Nanobody variants against a Clostridium branched-chain amino acid ABC transporter substrate-binding protein

Target sequence: MAVSDKDKIDSIGTDSGFGNIILTIDDDLSWRNEYDHLNILQDKINSYLEFIDNGELYKNYPDAEGKRIEILINFKNGITPKCQAYLNRVRNKLIILGINVVYNIED

Starting nanobody: QLQLVESGGGLVQPGGSLRLSCEASGFTSSIQVMGWYRQAPGKQRELVAFIKGSGGAGYADSVKGRFTISRDNAKNTVYLQMNSLRPEDTAIYYCAKLVALPGGRRISIIMYWGKGTPVTVSS

Predicted starting complex, target first:
């Protein structure tokens, strides 16, 4: 499980209190091959979008209906400027649909 | 031959109704999100409504309760029912479709746009 497995949702949870739905990507790849890393991440995000769009999220989590959705990428090996710019572009396209894209960097 | 074809625009009096249609053809993407945007003269294009492949929908605050977006997946068509129209709804209405491109592309998510259908609300 992790970013390289494009056919899986790594984890699903809720934000406390107000119930945002958090779909987490675990990104354990190094940045040695930035181009391949970005391609893998892009395919993973596309699979997450499909999961939301086709209604599979709501079949598994009926309480998610009407809630905001957040895609959270947990980077184990930091982030590059190109990845940051890429995620900003993705976020800008998706935010008007109630889907936010954010990241966290692990120690 | 990707196409988004809008229809149903026109001139209508305040308080009236119109139904816009948008037929999508040639798209092979599994992502089915579609929406309606509008642009009035001198203003930025703004989201009006969107609908997911599953049928879940969202609306701009300015149209909630008056406009309804729906889809007919058998016809690859999305509709915008516009009721209680006001002069400030006057705009060119554009159908849009979200497409997620596979990895290896610099641009990963794009919005395909129709040519637009004008709506005028005036007495």
């Amino acid at each position: 499980m992790a970013v390289s497995d494009k056919d899986k949702i790594d984890s699903i949870g809720t934000d406390s209190g107000f119930g945002n739905i958090i779909l987490t990507i675990d990104d354990d790849l190094s940045w040695r091959n930035e181009y391949d890393h970005l391609n893998i991440l892009q395919d993973k995000i596309n699979s997450y979008l499909e999961f939301i769009d086709n209604g599979e999220l709501y079949k598994n989590y009926p309480d998610a209906e009407g809630k905001r959705i957040e895609i959270l990428i947990n980077f184990k090996n930091g982030i590059t400027p190109k990845c940051q710019a890429y995620l900003n572009r993705v976020r800008n396209k998706l935010i008007i649909l109630g889907i936010n894209v954010v990241y966290n960097i692990e120690d | 031959q990707l196409q988004l074809v809008e229809s149903g625009g026109g001139l209508v009096q305040p308080g009236g109704s119109l139904r816009l249609s948008c037929e999508a053809s040639g798209f092979t993407s599994s992502i089915q999100v579609m929406g309606w945007y509008r642009q009035a003269p001198g203003k930025q294009r703004e989201l009006v409504a969107f609908i997911k492949g599953s049928g879940g929908a969202g609306y701009a605050d300015s149209v909630k309760g008056r406009f309804t977006i729906s889809r007919d997946n058998a016809k690859n068509t999305v509709y915008l029912q516009m009721n209680s129209l006001r002069p400030e709804d006057t705009a060119i209405y554009y159908c849009a479709k979200l497409v997620a491109l596979p990895g290896g592309r610099r641009i990963s998510i794009i919005m395909y746009w129709g040519k637009g259908t004008p709506v005028t609300v005036s007495s």

All structures and binding effects described here are computational estimates, with no experimental test behind them.

1. Q32->S, in the binder's CDR1, was strongly disfavored by the calculation. Q32 had made a backbone hydrogen bond to target D53, and with serine the nanobody could not be placed reliably on the target. A backbone contact does not explain why the side chain mattered so much. The starting sequence remained the working design.

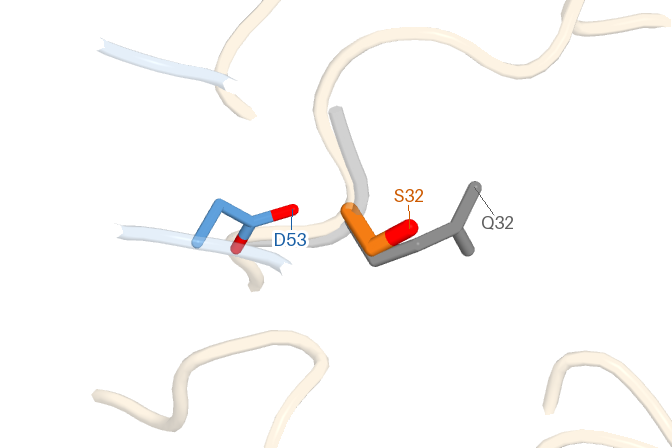
Binder Q32->S near target D53, with the old side chain in gray, the new one in orange and target residues in blue. Dashes in these pictures mark polar contacts in a single prediction; the text goes by what most predictions agree on, which may be fewer bonds.

2. With G103->L in CDR3, computed binding went down sharply, and the mutation was dropped. The glycine backbone had hydrogen-bonded to target D43, whereas the leucine candidate gave no trustworthy model of the complex. Glycine allows backbone angles that other residues adopt poorly, so the loop may need it here.

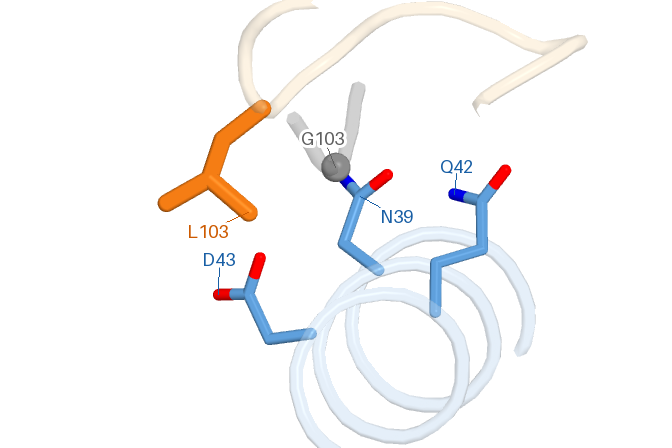
Binder G103->L with target N39, Q42 and D43.

3. K52->F in CDR2 was superior by the score. Lysine had rested against target I52 and hydrogen-bonded to target Y58. Phenylalanine gave up that bond but contacted target I52, D53 and I99, suggesting that a nonpolar ring suits the isoleucines better than a charged side chain does. This candidate became the working design.

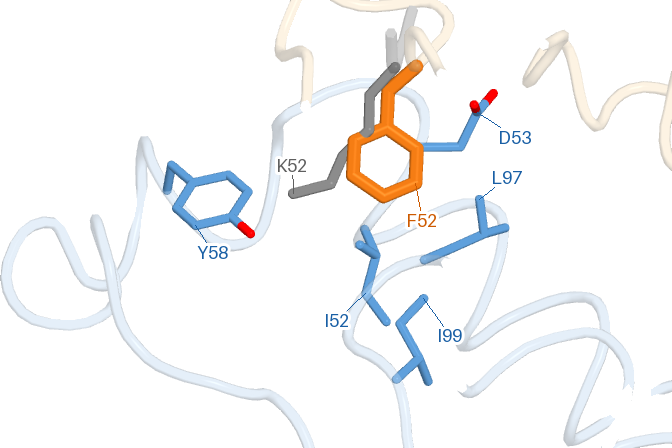
Binder K52->F with target I52, D53, Y58, L97 and I99.

4. G103->M in CDR3 was expected to hurt binding and was not kept. The backbone hydrogen bond to target D43 disappeared, and methionine found no lasting contact. Binder L101, P102 and I107 also lost backbone bonds to target N46, Q42 and R89, respectively, pointing to a disturbance along the loop.

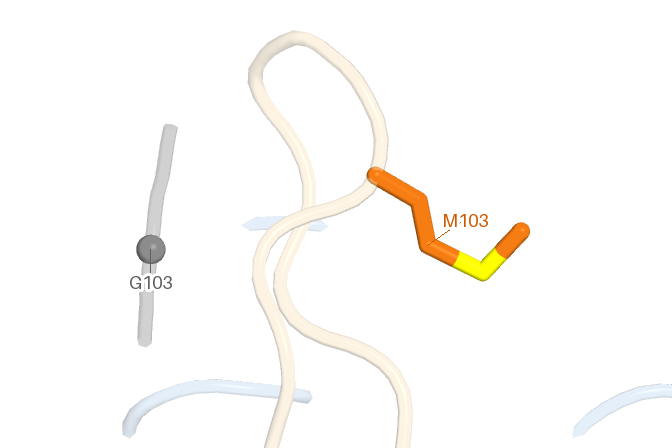
Binder G103->M, with the old binder overlaid on the new pose and no target residue near enough to draw.

5. G103->E was inferior to the working design by the score. Glutamate made no steady contact in place of the bond to target D43. Binder L101 lost its backbone bonds to target Q42 and N46, as did binder P102 to target Q42. Repulsion from D43 is possible, but uncharged leucine and methionine were also disfavored, making the loss of glycine the simpler explanation.

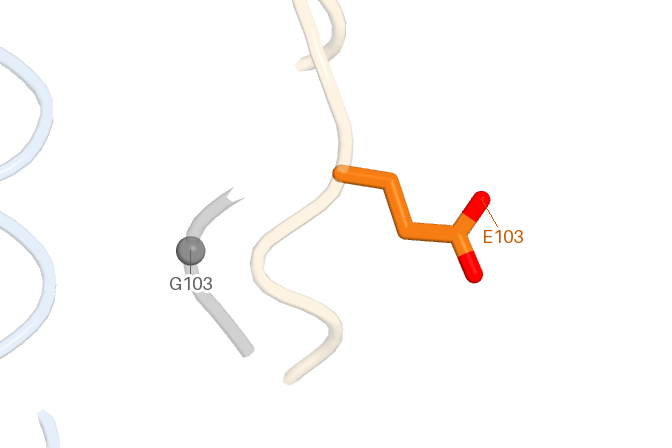
Binder G103->E, with the old binder superimposed on the new pose and no target residue within drawing range.

6. G56->R in CDR2 made computed binding go up. Glycine had no stable contact, while arginine lay against target Y58 and formed a salt bridge with target E65. Its long, positively tipped side chain plausibly suits an aromatic ring beside an acid. Elsewhere, binder R106 gained a backbone bond to target Q42 and binder I107 met target Y35, although binder S54 left target N54. The mutation joined F52 in the working design.

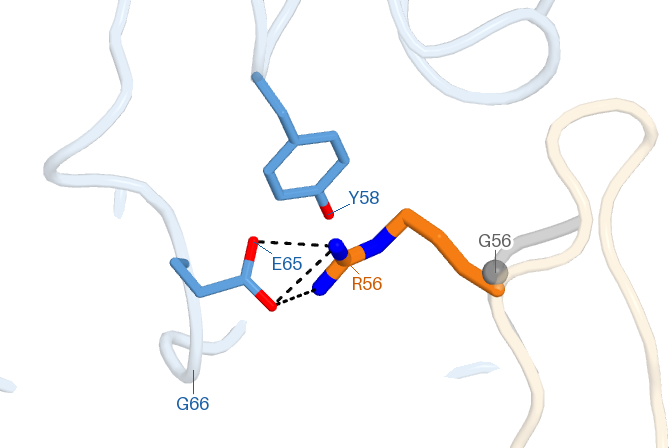
Binder G56->R with target Y58, E65 and G66.

7. V33->I in CDR1 and G53->N in CDR2 together left computed binding about the same. Binder position 33 exchanged a backbone hydrogen bond to target D53 for packing against it. Binder N53 kept glycine's backbone bonds to that aspartate and added packing, while binder R106 lost its bond to target Q42. Gains and losses may have cancelled, and neither mutation was retained.

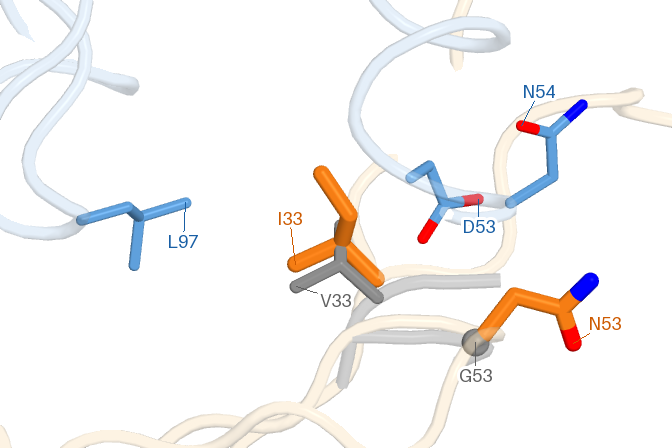
Binder V33->I and G53->N with target D53, N54 and L97.

8. The calculation disfavored S54->F in CDR2. Phenylalanine preserved serine's main-chain bond with target D53 and added contacts with target N54, G55 and Y58. Binder F52 gained contact with target I52, while binder L98 lost contact with target K93. These changes do not clearly explain the decline, and serine stayed.

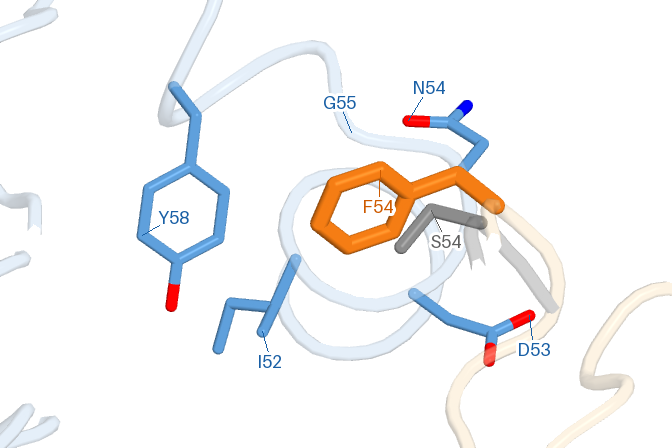
Binder S54->F with target I52, D53, N54, G55 and Y58.

9. P102->G and S108->G, both in CDR3, were expected to help binding. Proline's backbone bond to target Q42 gave way to glancing contact with target Q42, D43 and N46, while position 108 kept its backbone bond to Q42. Binder S54 and M111 gained contact with target N54 and K93, respectively, and binder S30, A100 and I107 lost interactions with target E50, N46 and Y35. Added flexibility may have let the loop settle better, though neither mutation can be credited alone. Both entered the working design.

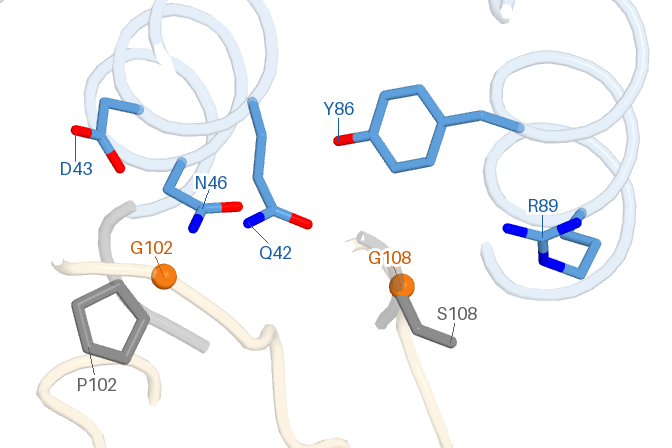
Binder P102->G and S108->G with target Q42, D43, N46, Y86 and R89.

10. A candidate combining R56->K in CDR2 with L98->G in CDR3 was far inferior by the score and was set aside. Lysine retained arginine's contact with target Y58 and salt bridge with target E65. Leucine had only grazed target K93, L94 and L97, and glycine made no steady contact. Binder I31 also lost target L49 and gained target D53. L98 might support the loop's shape, but the mutations were not tested separately.

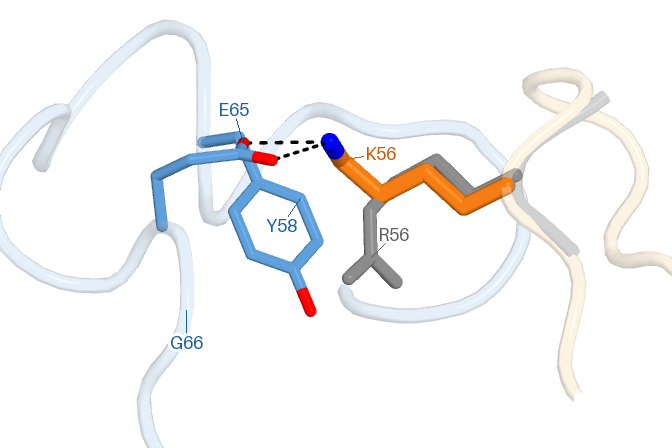
Binder R56->K with target Y58, E65 and G66.

11. F50->N in CDR2 was neutral by the calculation. Asparagine touched target L97 as phenylalanine had, and binder S30 gained a hydrogen bond to target E50. The aromatic ring therefore seemed dispensable, although the working design kept it.

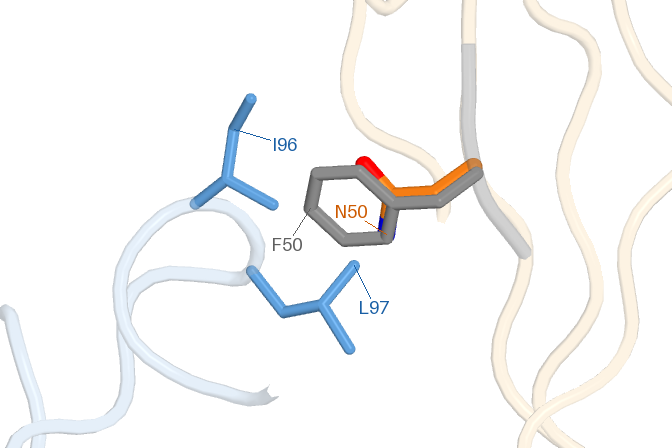
Binder F50->N with target I96 and L97.

12. With F50->I and R56->L together in CDR2, computed binding went down. Isoleucine maintained contact with target L97. Leucine lay against target Y58 and E65 but could not form arginine's salt bridge. Binder F52 also lost target I99, and binder Y37 replaced binder L47 against target I96. The missing charge may have contributed, but its effect was not isolated. Neither mutation was kept.

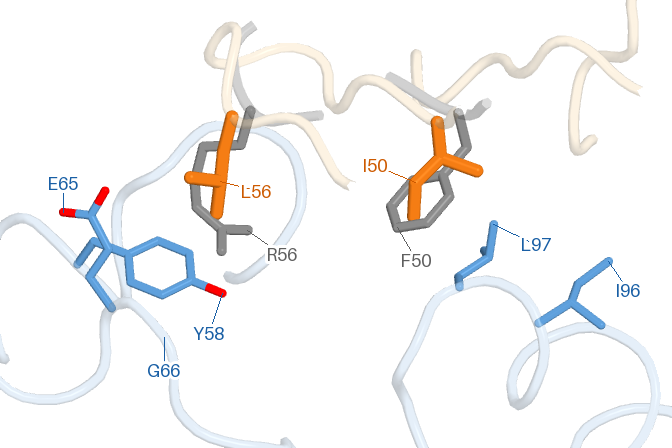
Binder F50->I and R56->L with target Y58, E65, G66, I96 and L97.

13. G108->V in CDR3 was disfavored by the calculation, so glycine remained. The backbone bond to target Q42 survived and binder S30 gained a bond to target E50, but binder M111 lost contact with target K93. Valine branches close to the backbone and may have restricted the loop's shape.

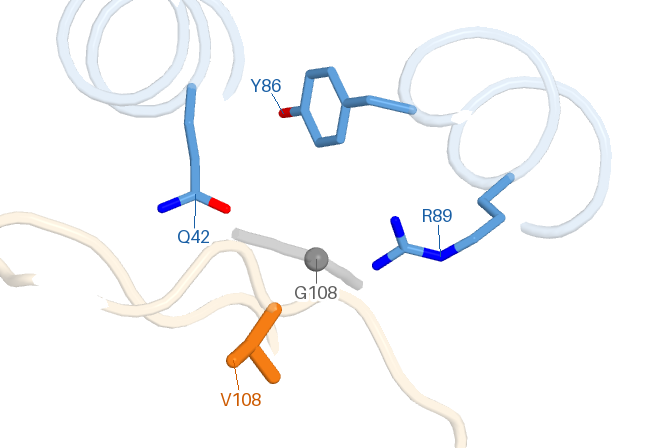
Binder G108->V with target Q42, Y86 and R89.

14. A100->H in CDR3 was expected to hurt binding. Alanine had only brushed target N46, whereas histidine packed against it and formed a hydrogen bond. Binder S30 also engaged target E50. However, binder L101 lost its backbone bond to target N46 and binder M111 left target K93, so the new interactions may have displaced more useful ones. The working design kept alanine.

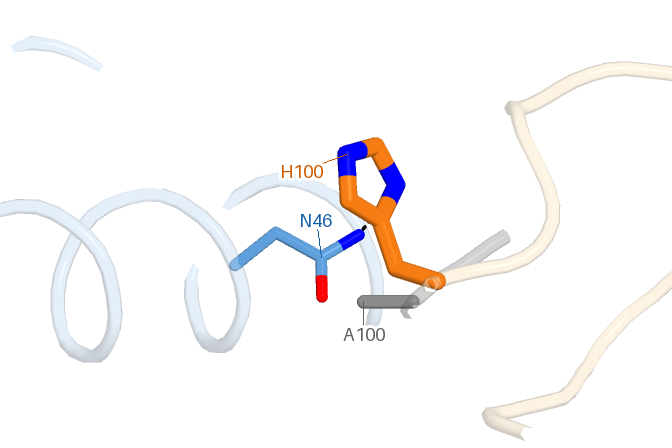
Binder A100->H with target N46.

15. S54->D in CDR2 scored about level with the working design and was not adopted. Aspartate kept the main-chain bond with target D53 and the contact with target N54, and also reached target G55. Binder R56 traded its salt bridge with target E65 for a bond to the backbone of target I52, while binder S30 engaged target E50. Loss of the salt bridge could apparently be offset.

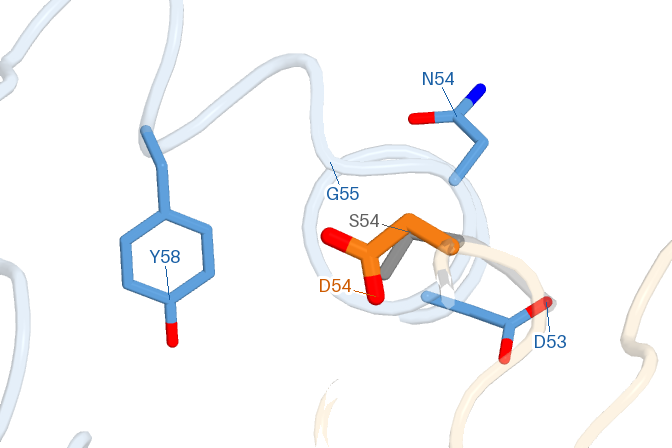
Binder S54->D with target D53, N54, G55 and Y58.

16. F50->L in CDR2 made little difference to computed binding. Leucine reached target I96 as well as L97, and the binder's framework Y37 gained a hydrogen bond to target K93. Among the possibly offsetting losses were backbone bonds from binder G53 to target D53 and from binder L101 to target Q42. Phenylalanine stayed.

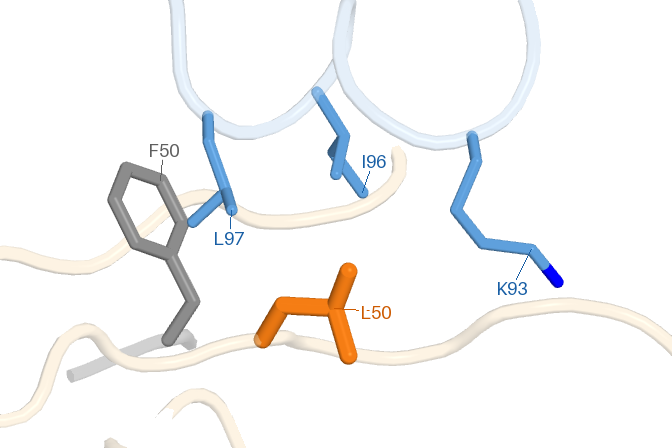
Binder F50->L with target K93, I96 and L97.

17. G104->Q in CDR3 was expected neither to help nor to hurt, and was not carried forward. Glycine had skimmed target Y35 and N39, while glutamine hydrogen-bonded to them through its backbone. The bonds brought no evident advantage, but this position accepted a side chain where binder position 103 had not.

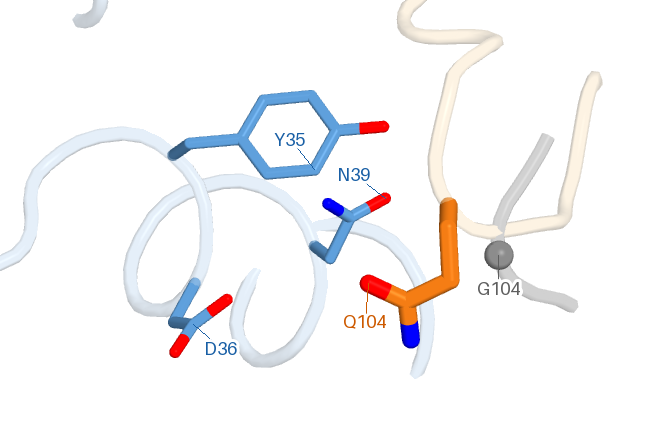
Binder G104->Q with target Y35, D36 and N39.

18. V33->E in CDR1 with F52->K in CDR2 was strongly disfavored by the calculation and was discarded. Valine had made a backbone bond to target D53 and touched target L97, and phenylalanine had lain against target D53 and I99. The candidate had no reliable bound arrangement. Charges probably fit poorly beside these nonpolar residues, although each mutation's share of the decline is unknown.

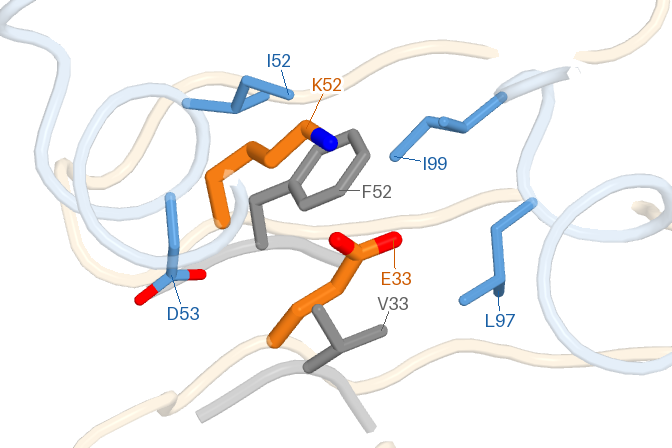
Binder V33->E and F52->K with target I52, D53, L97 and I99.

The best design overall was candidate 9, carrying K52->F, G56->R, P102->G and S108->G. It was far superior to the start by the score, and its interface was predicted with confidence.

Final nanobody: QLQLVESGGGLVQPGGSLRLSCEASGFTSSIQVMGWYRQAPGKQRELVAFIFGSGRAGYADSVKGRFTISRDNAKNTVYLQMNSLRPEDTAIYYCAKLVALGGGRRIGIIMYWGKGTPVTVSS

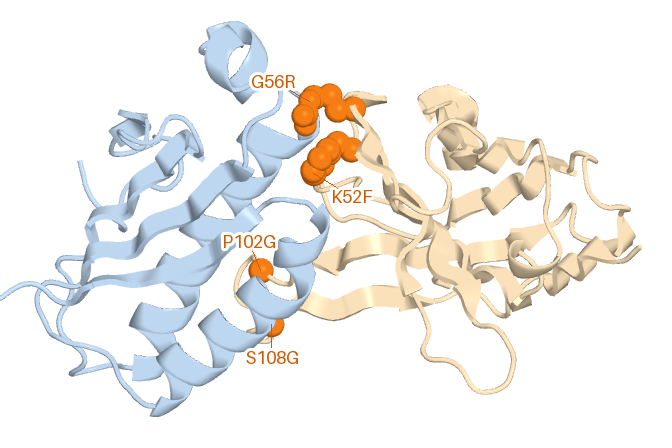
The whole final complex, with the target in pale blue, the binder in pale orange and side chains that differ from the start as orange spheres.

For this target, the predictions favor a binder that meets polar residues largely through its backbone and covers nonpolar ones with side chains. Binder Q32, V33, G53 and S54 made backbone bonds to target D53, while binder L101, G103, R105, R106 and G108 did so along the target helix bearing Y35, Q42, D43 and N46. Binder I31, V33, L47, F50, I107, I109 and M111 supplied packing. The preferred CDR2 side chains were phenylalanine at 52, beside target I99, and arginine at 56, reaching target Y58 and E65. In CDR3, the predictions favor glycine at 103 and the glycine pair at 102 and 108. Binder position 50 tolerated asparagine or leucine, 54 aspartate, and 104 glutamine.

The predictions argue against serine at binder position 32, larger residues at 103, phenylalanine at 54, histidine at 100 and valine at 108. They also disfavor the pairs R56->K with L98->G, F50->I with R56->L, and V33->E with F52->K. Extra contacts alone did not reliably raise computed binding, so a new side chain is best judged by what it does to the neighboring interactions as well.